Client: My target is a carboxypeptidase regulatory-like domain-containing protein from Rhizomicrobium: MKTRIFAIFVSIAGLCACSSPQTLGVRFDSREAAWFSARGTNSLNGTAIARAYTGNAKTCAALPVYLFPVTTYAKARMKALYGSESEGFNPALMGTPANFTDDDPAYFATSRTTNCDAKGRFSFSELPDGDYFLVGEVTWQDRRAGLPQGGYLMRRVSLSTGESKEVLLAH

My starting minibinder is: HYTEEELKKAAKQVILSWAKEAQKEAAKSKTVKESHEKIFKFRDYVHAFLQWLDEEEEKGELTVEKIKKTGEERKKEMLKDMQ

A model of the two together, with the target as the first chain:
Amino acid sequence: MKTRIFAIFVSIAGLCACSSPQTLGVRFDSREAAWFSARGTNSLNGTAIARAYTGNAKTCAALPVYLFPVTTYAKARMKALYGSESEGFNPALMGTPANFTDDDPAYFATSRTTNCDAKGRFSFSELPDGDYFLVGEVTWQDRRAGLPQGGYLMRRVSLSTGESKEVLLAH
Amino acid sequence: HYTEEELKKAAKQVILSWAKEAQKEAAKSKTVKESHEKIFKFRDYVHAFLQWLDEEEEKGELTVEKIKKTGEERKKEMLKDMQ
């Protein structure tokens, strides 16, 4: 029986994998995420899109979408990966590597994951009130050079009082 | 006379060479914002190069020699633009 490992950037080793990994300087504290384990009444739905150099739209169809509770560690991680705690894009080719000297498996275990459907739509239901980082993958392999294209899109979202929120991740 | 696979391999090697140098330049950055700006500049150069490859192939003029020569010249421009 294979255990699923939900590492956002597992398949993309940086071209310079021998580079020293960054240090975030913040430890994951699962107590900051205790609220995330409850069932709630909010829903989060949407799509993720990135444009190829040809202008063609690519979606997250059949690719994973991640939802992380906002914590001190998650903020530091998002700032390092995306340059922002609110929204950003991290390219699949030569983007910021998602390996840090102080990585914690508990951070990844404290997440919700789904896949976009064939139309490039995702849905999360029964979410507690709180702040989340939504991370969508829109990646493909370029036909011309056979290298990864697209990347990861991040957006911070807030949910409260049984709302159903529609989000577009776009780059 | 070049095969499609030879052209693809040459283009891949050019872009990987650019990525290696661009990563060194991004690592010199003092802030995450500065590093990300260099990463996105690299991405812009890659996109322009891929578009140029498409244009040259449509004209029937794409060769491994052109890929390497243009690749070397554009690498210099990219690195200058990052400094």

How does it sit?

Consultant: Two helices make the contacts. The first lies against the target's Met94, Ala145 and Leu147. The second runs from the target's Ala80 and Tyr82, past Phe89 and Pro91, to Tyr53 and Arg144. Every structure and binding effect here is computed, not measured.

Client: Take aspartate in place of binder Arg43, which rests against the target's Phe89 and Pro91. Gain, loss or neutral?

Consultant: A predicted gain, so this becomes the parent sequence. Asp43 only grazes Pro91, so extra contact is not the reason. Negative charge may better suit the target's nearby Arg51.

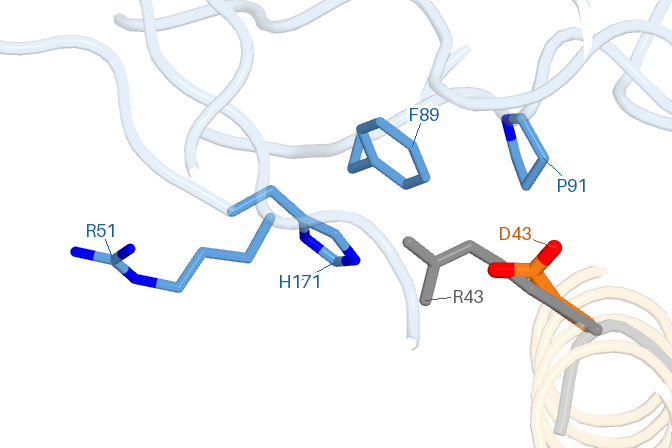
Aspartate in place of Arg43 near target Phe89 and Pro91, with the old side chain gray, the new one orange and target residues blue. Each close-up shows one of several predicted models, with close polar atoms joined by dashes; the text counts only contacts that most of the models share.

Client: Next, aspartate in place of Ala11 and glutamine in place of Leu62. The alanine touches target Ala145; the leucine, in a loop, brushes target Arg144. Is the effect positive, negative or null?

Consultant: Strongly negative in the prediction, with no reliable placement of the binder. A charge may fit poorly against Ala145, but either edit could be responsible.

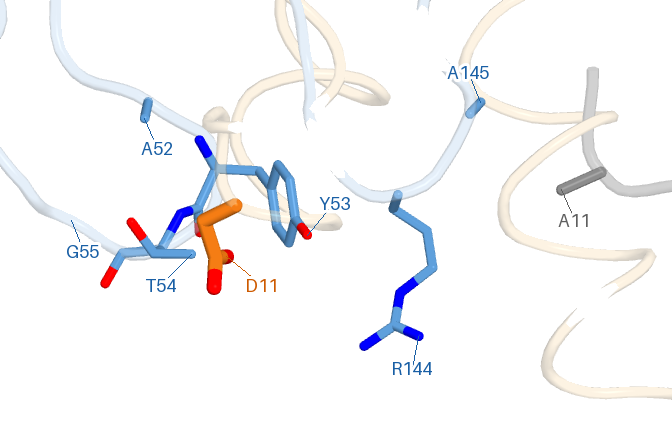
Aspartate in place of Ala11, overlaid on the parent pose, near target Arg144 and Ala145.

Client: Explain what lysine in place of Ser35 does. The serine has no consistent partner on the target.

Consultant: It enhances predicted binding and joins the parent sequence. Lys35 lightly touches the target's Gln22 and Thr96, probably because it reaches polar groups too distant for serine.

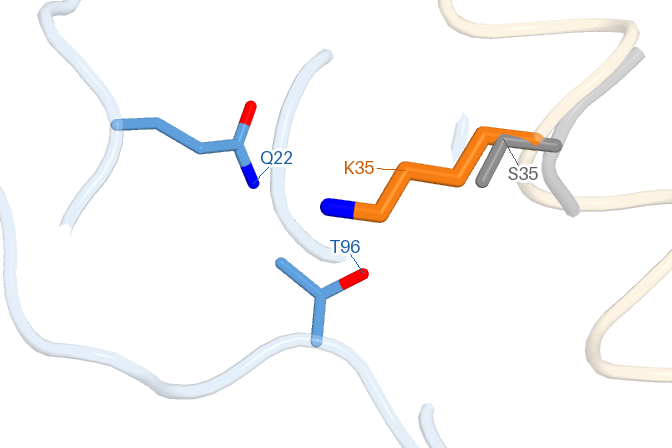
Lysine in place of Ser35, with target Gln22 and Thr96.

Client: Binder Leu50 nestles against the target's Tyr53, Asp142 and Arg144. Is binding diminished with isoleucine in place of Leu50?

Consultant: Yes, greatly, as modelled. Ile50 keeps all three partners, but binder Asp54 stops packing against Tyr53, and binder Ala11 loses Ala145. Branching next to the backbone may disturb the surrounding fit.

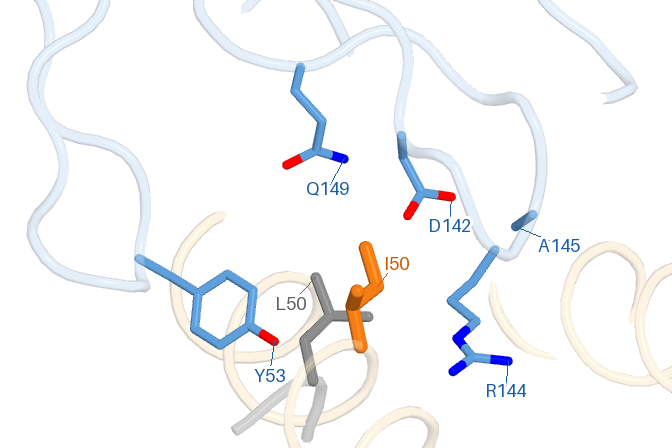
Isoleucine in place of Leu50, with target Tyr53, Asp142 and Arg144.

Client: Consider tryptophan in place of Leu16 and leucine in place of Asp54. Leu16 meets target Leu15 and Leu147; Asp54 hydrogen-bonds to target Tyr53 and forms a salt bridge with Arg144. Would that tighten or loosen the grip?

Consultant: Loosen it sharply, by prediction, leaving no trustworthy pose. Leucine can make neither polar bond, and tryptophan may crowd its site, but their effects cannot be separated.

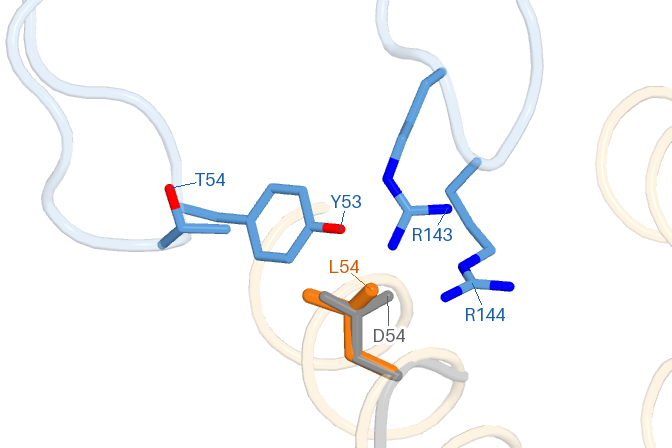
Leucine in place of Asp54, overlaid on the parent pose, near target Tyr53 and Arg144.

Client: Binder Phe42 covers the target's Leu93 and Met94. What does glutamate in place of Phe42 do to affinity?

Consultant: It lowers predicted affinity. Glu42 retains only Met94, which gains binder Ala19 but loses binder Ala22, Gln23 and Ile39. This greasy patch probably prefers a ring to a charge.

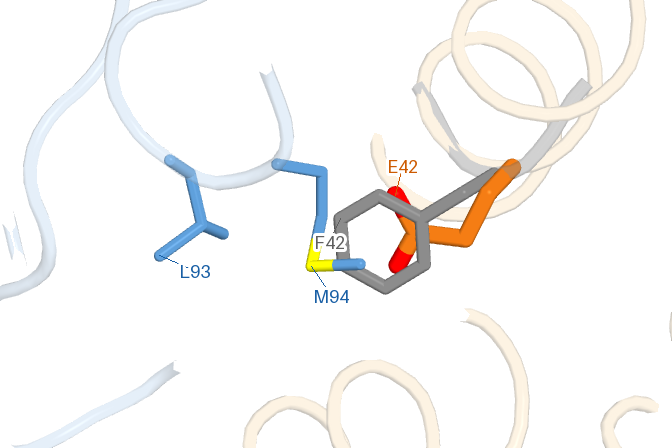
Glutamate in place of Phe42, with target Leu93 and Met94.

Client: How would you label tyrosine in place of Leu50, again against target Tyr53, Asp142 and Arg144?

Consultant: A predicted loss, though milder than with isoleucine. Tyr50 adds target Ala145 and Gln149 to those partners, but binder His47 loses a hydrogen bond to Gln149. The ring likely displaces its neighbours.

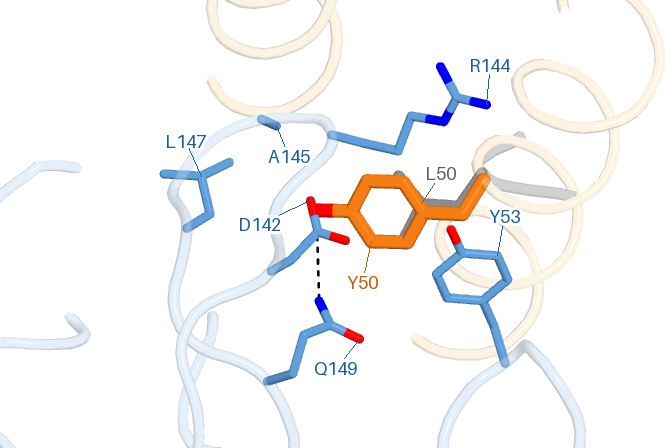
Tyrosine in place of Leu50, with target Tyr53, Asp142, Arg144, Ala145 and Gln149.

Client: Now tyrosine in place of Lys35 and isoleucine in place of His47. The lysine skims target Gln22 and Thr96; the histidine touches Tyr53 and bonds to Gln149. Positive, negative or null?

Consultant: The computed effect is heavily negative. Tyr35 grazes only Thr96, while Ile47 hardly reaches Tyr53 or Gln149. Losing the hydrogen bond may matter, though neither edit is isolated.

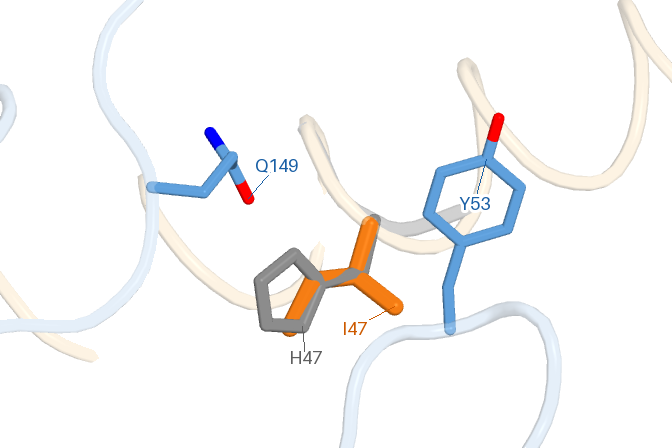
Isoleucine in place of His47, with target Tyr53 and Gln149.

Client: Explain the mutant with aspartate in place of Phe40 and isoleucine in place of Leu50. Phe40 leans on target Phe89 and Pro91, and Leu50 on Tyr53, Asp142 and Arg144.

Consultant: It severely impairs predicted binding. Asp40 finds no lasting partner, and Ile50 keeps only Asp142. Isoleucine is already very costly alone, so the aspartate's share is unclear.

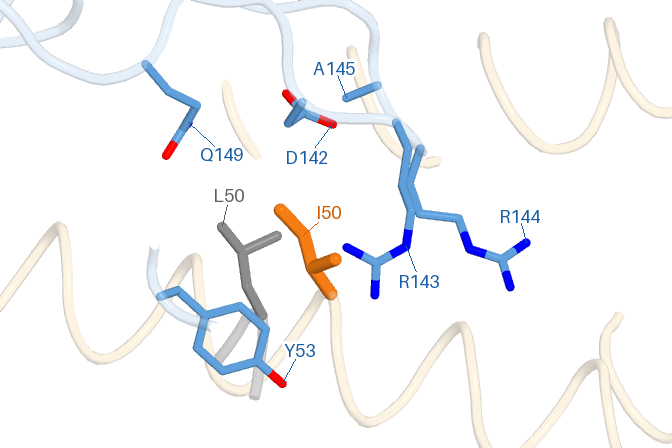
Isoleucine in place of Leu50, with target Tyr53, Asp142, Arg143 and Arg144.

Client: Binder Lys8 lies against target Ala145. Is binding diminished with aspartate in place of Lys8?

Consultant: Yes, the predicted drop is large. Asp8 forms a salt bridge with target Arg144, but binder Leu50 and Glu57 stop packing against that arginine. The new bridge seems to draw it away from better partners.

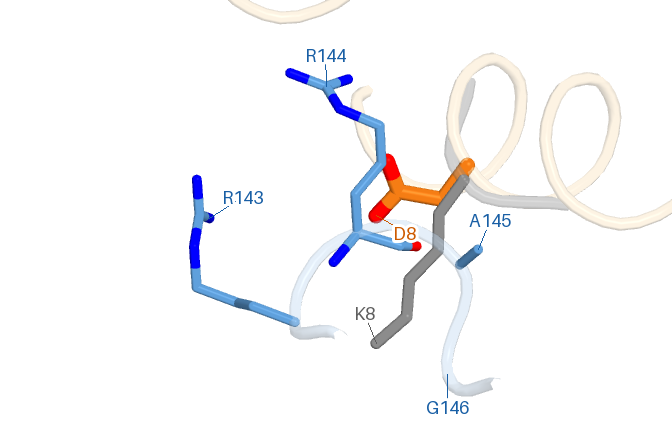
Aspartate in place of Lys8, with target Arg144 and Ala145.

Client: Would histidine in place of Phe40, plus tryptophan in place of Phe42, tighten or loosen the grip? The first ring contacts target Phe89 and Pro91, the second Leu93 and Met94.

Consultant: The prediction is tighter, and both edits enter the parent sequence. His40 keeps its partners and adds a hydrogen bond to Phe89's backbone. Trp42 holds Met94 but not Leu93. Elsewhere, binder Lys35 bonds to target Gln22, and binder Lys20 reaches target Cys18. Keeping rings while adding polar bonds plausibly helps, but the credit belongs to the pair.

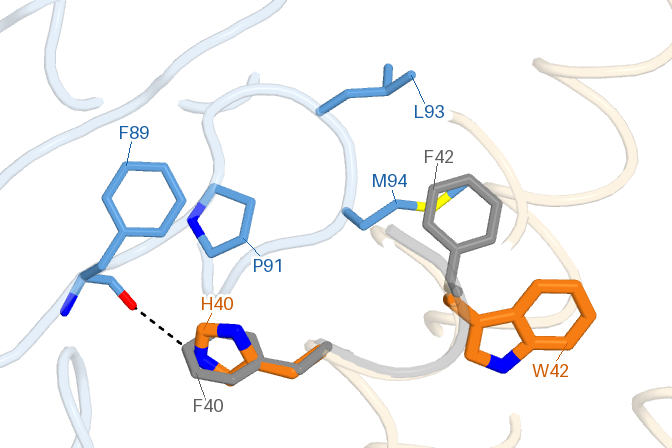
Histidine in place of Phe40 and tryptophan in place of Phe42, with target Phe89, Pro91, Leu93 and Met94.

Client: Binder Val46 also touches target Met94. What does alanine in place of Val46 do to affinity?

Consultant: Expected affinity falls. Ala46 scarcely reaches Met94, so the methionine probably loses some hydrophobic cover.

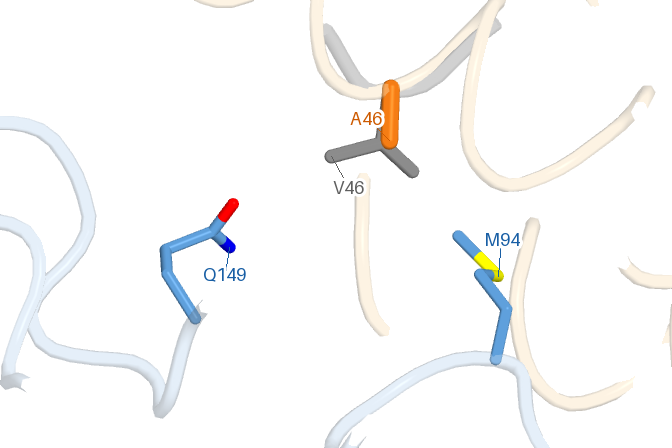
Alanine in place of Val46, with target Met94 and Gln149.

Client: Label the mutant with isoleucine in place of Asp43 and glycine in place of Asp54. Asp43 touches target Pro91, and Asp54 bonds to Tyr53 and Arg144.

Consultant: A large predicted loss, with no dependable binding pose. Glycine removes those bonds and may weaken the helix, but the isoleucine also undoes an earlier gain, so either could matter.

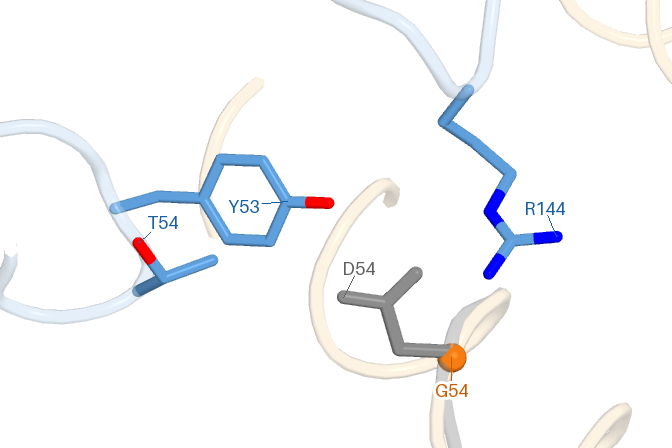
Glycine in place of Asp54, overlaid on the parent pose, near target Tyr53 and Arg144.

Client: What about alanine in place of Leu50, beside target Tyr53, Asp142 and Arg144? Positive, negative or null?

Consultant: Markedly negative, as computed. Ala50 reaches only Tyr53, and binder His47 loses its bond to Gln149. With smaller, larger and differently branched residues all faring worse, the site appears to need leucine's shape.

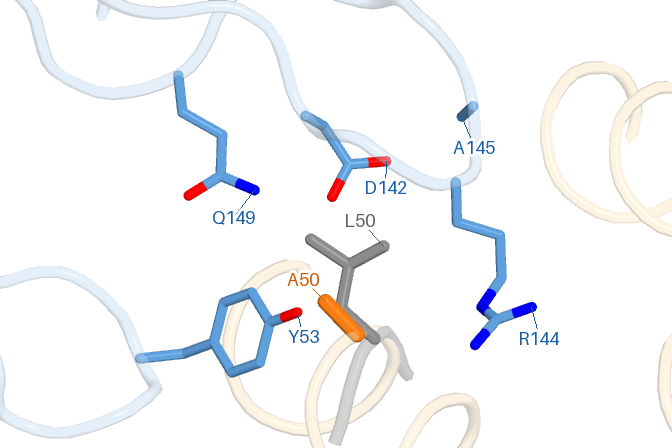
Alanine in place of Leu50, with target Tyr53, Asp142, Arg144 and Gln149.

Client: Explain what leucine in place of Lys8, the residue against target Ala145, does to binding.

Consultant: It impairs modelled binding, though less than aspartate. Leu8 shifts to target Arg144, which again loses binder Leu50, and binder His47's bond to Gln149 disappears. Both replacements seem to compete for the arginine.

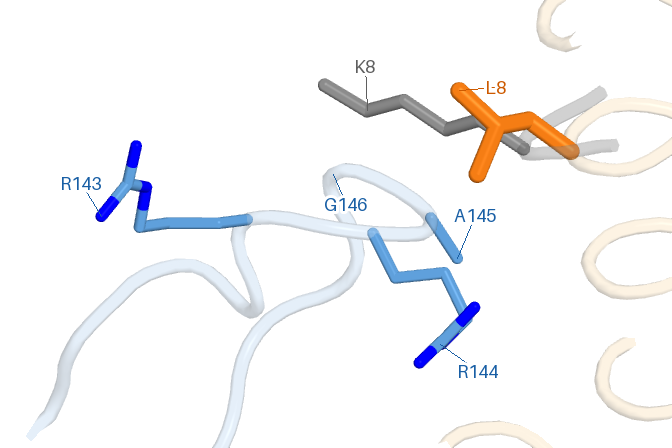
Leucine in place of Lys8, with target Arg144 and Ala145.

Client: Which design comes out best?

Consultant: The one carrying Lys35, His40, Trp42 and Asp43. It is predicted to bind far better than the start, with a confidently modelled interface: HYTEEELKKAAKQVILSWAKEAQKEAAKSKTVKEKHEKIHKWDDYVHAFLQWLDEEEEKGELTVEKIKKTGEERKKEMLKDMQ

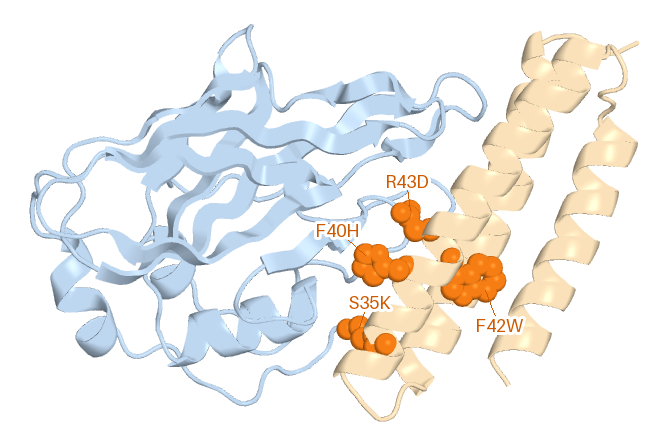
The final complex, with the target pale blue, the binder pale orange and the changed side chains as orange spheres.

Client: So what does this target want?

Consultant: Around its Tyr53, Arg144 and Gln149, the predictions favor binder Leu50 most clearly. They also support the polar bonds of His47 and Asp54, although those residues change only in paired edits. Its Met94 suits hydrophobic cover from Val46 and an aromatic ring at binder position 42. Near its Phe89 and Pro91, they favor Asp43 over arginine, and His40 when paired with Trp42. Its Gln22 and Thr96 suit the long, polar Lys35.

The predictions argue against reshaping Leu50, shrinking Val46, putting an acid beside Met94, or replacing Lys8 with something that competes for the target's Arg144. An added contact can cost more than it brings.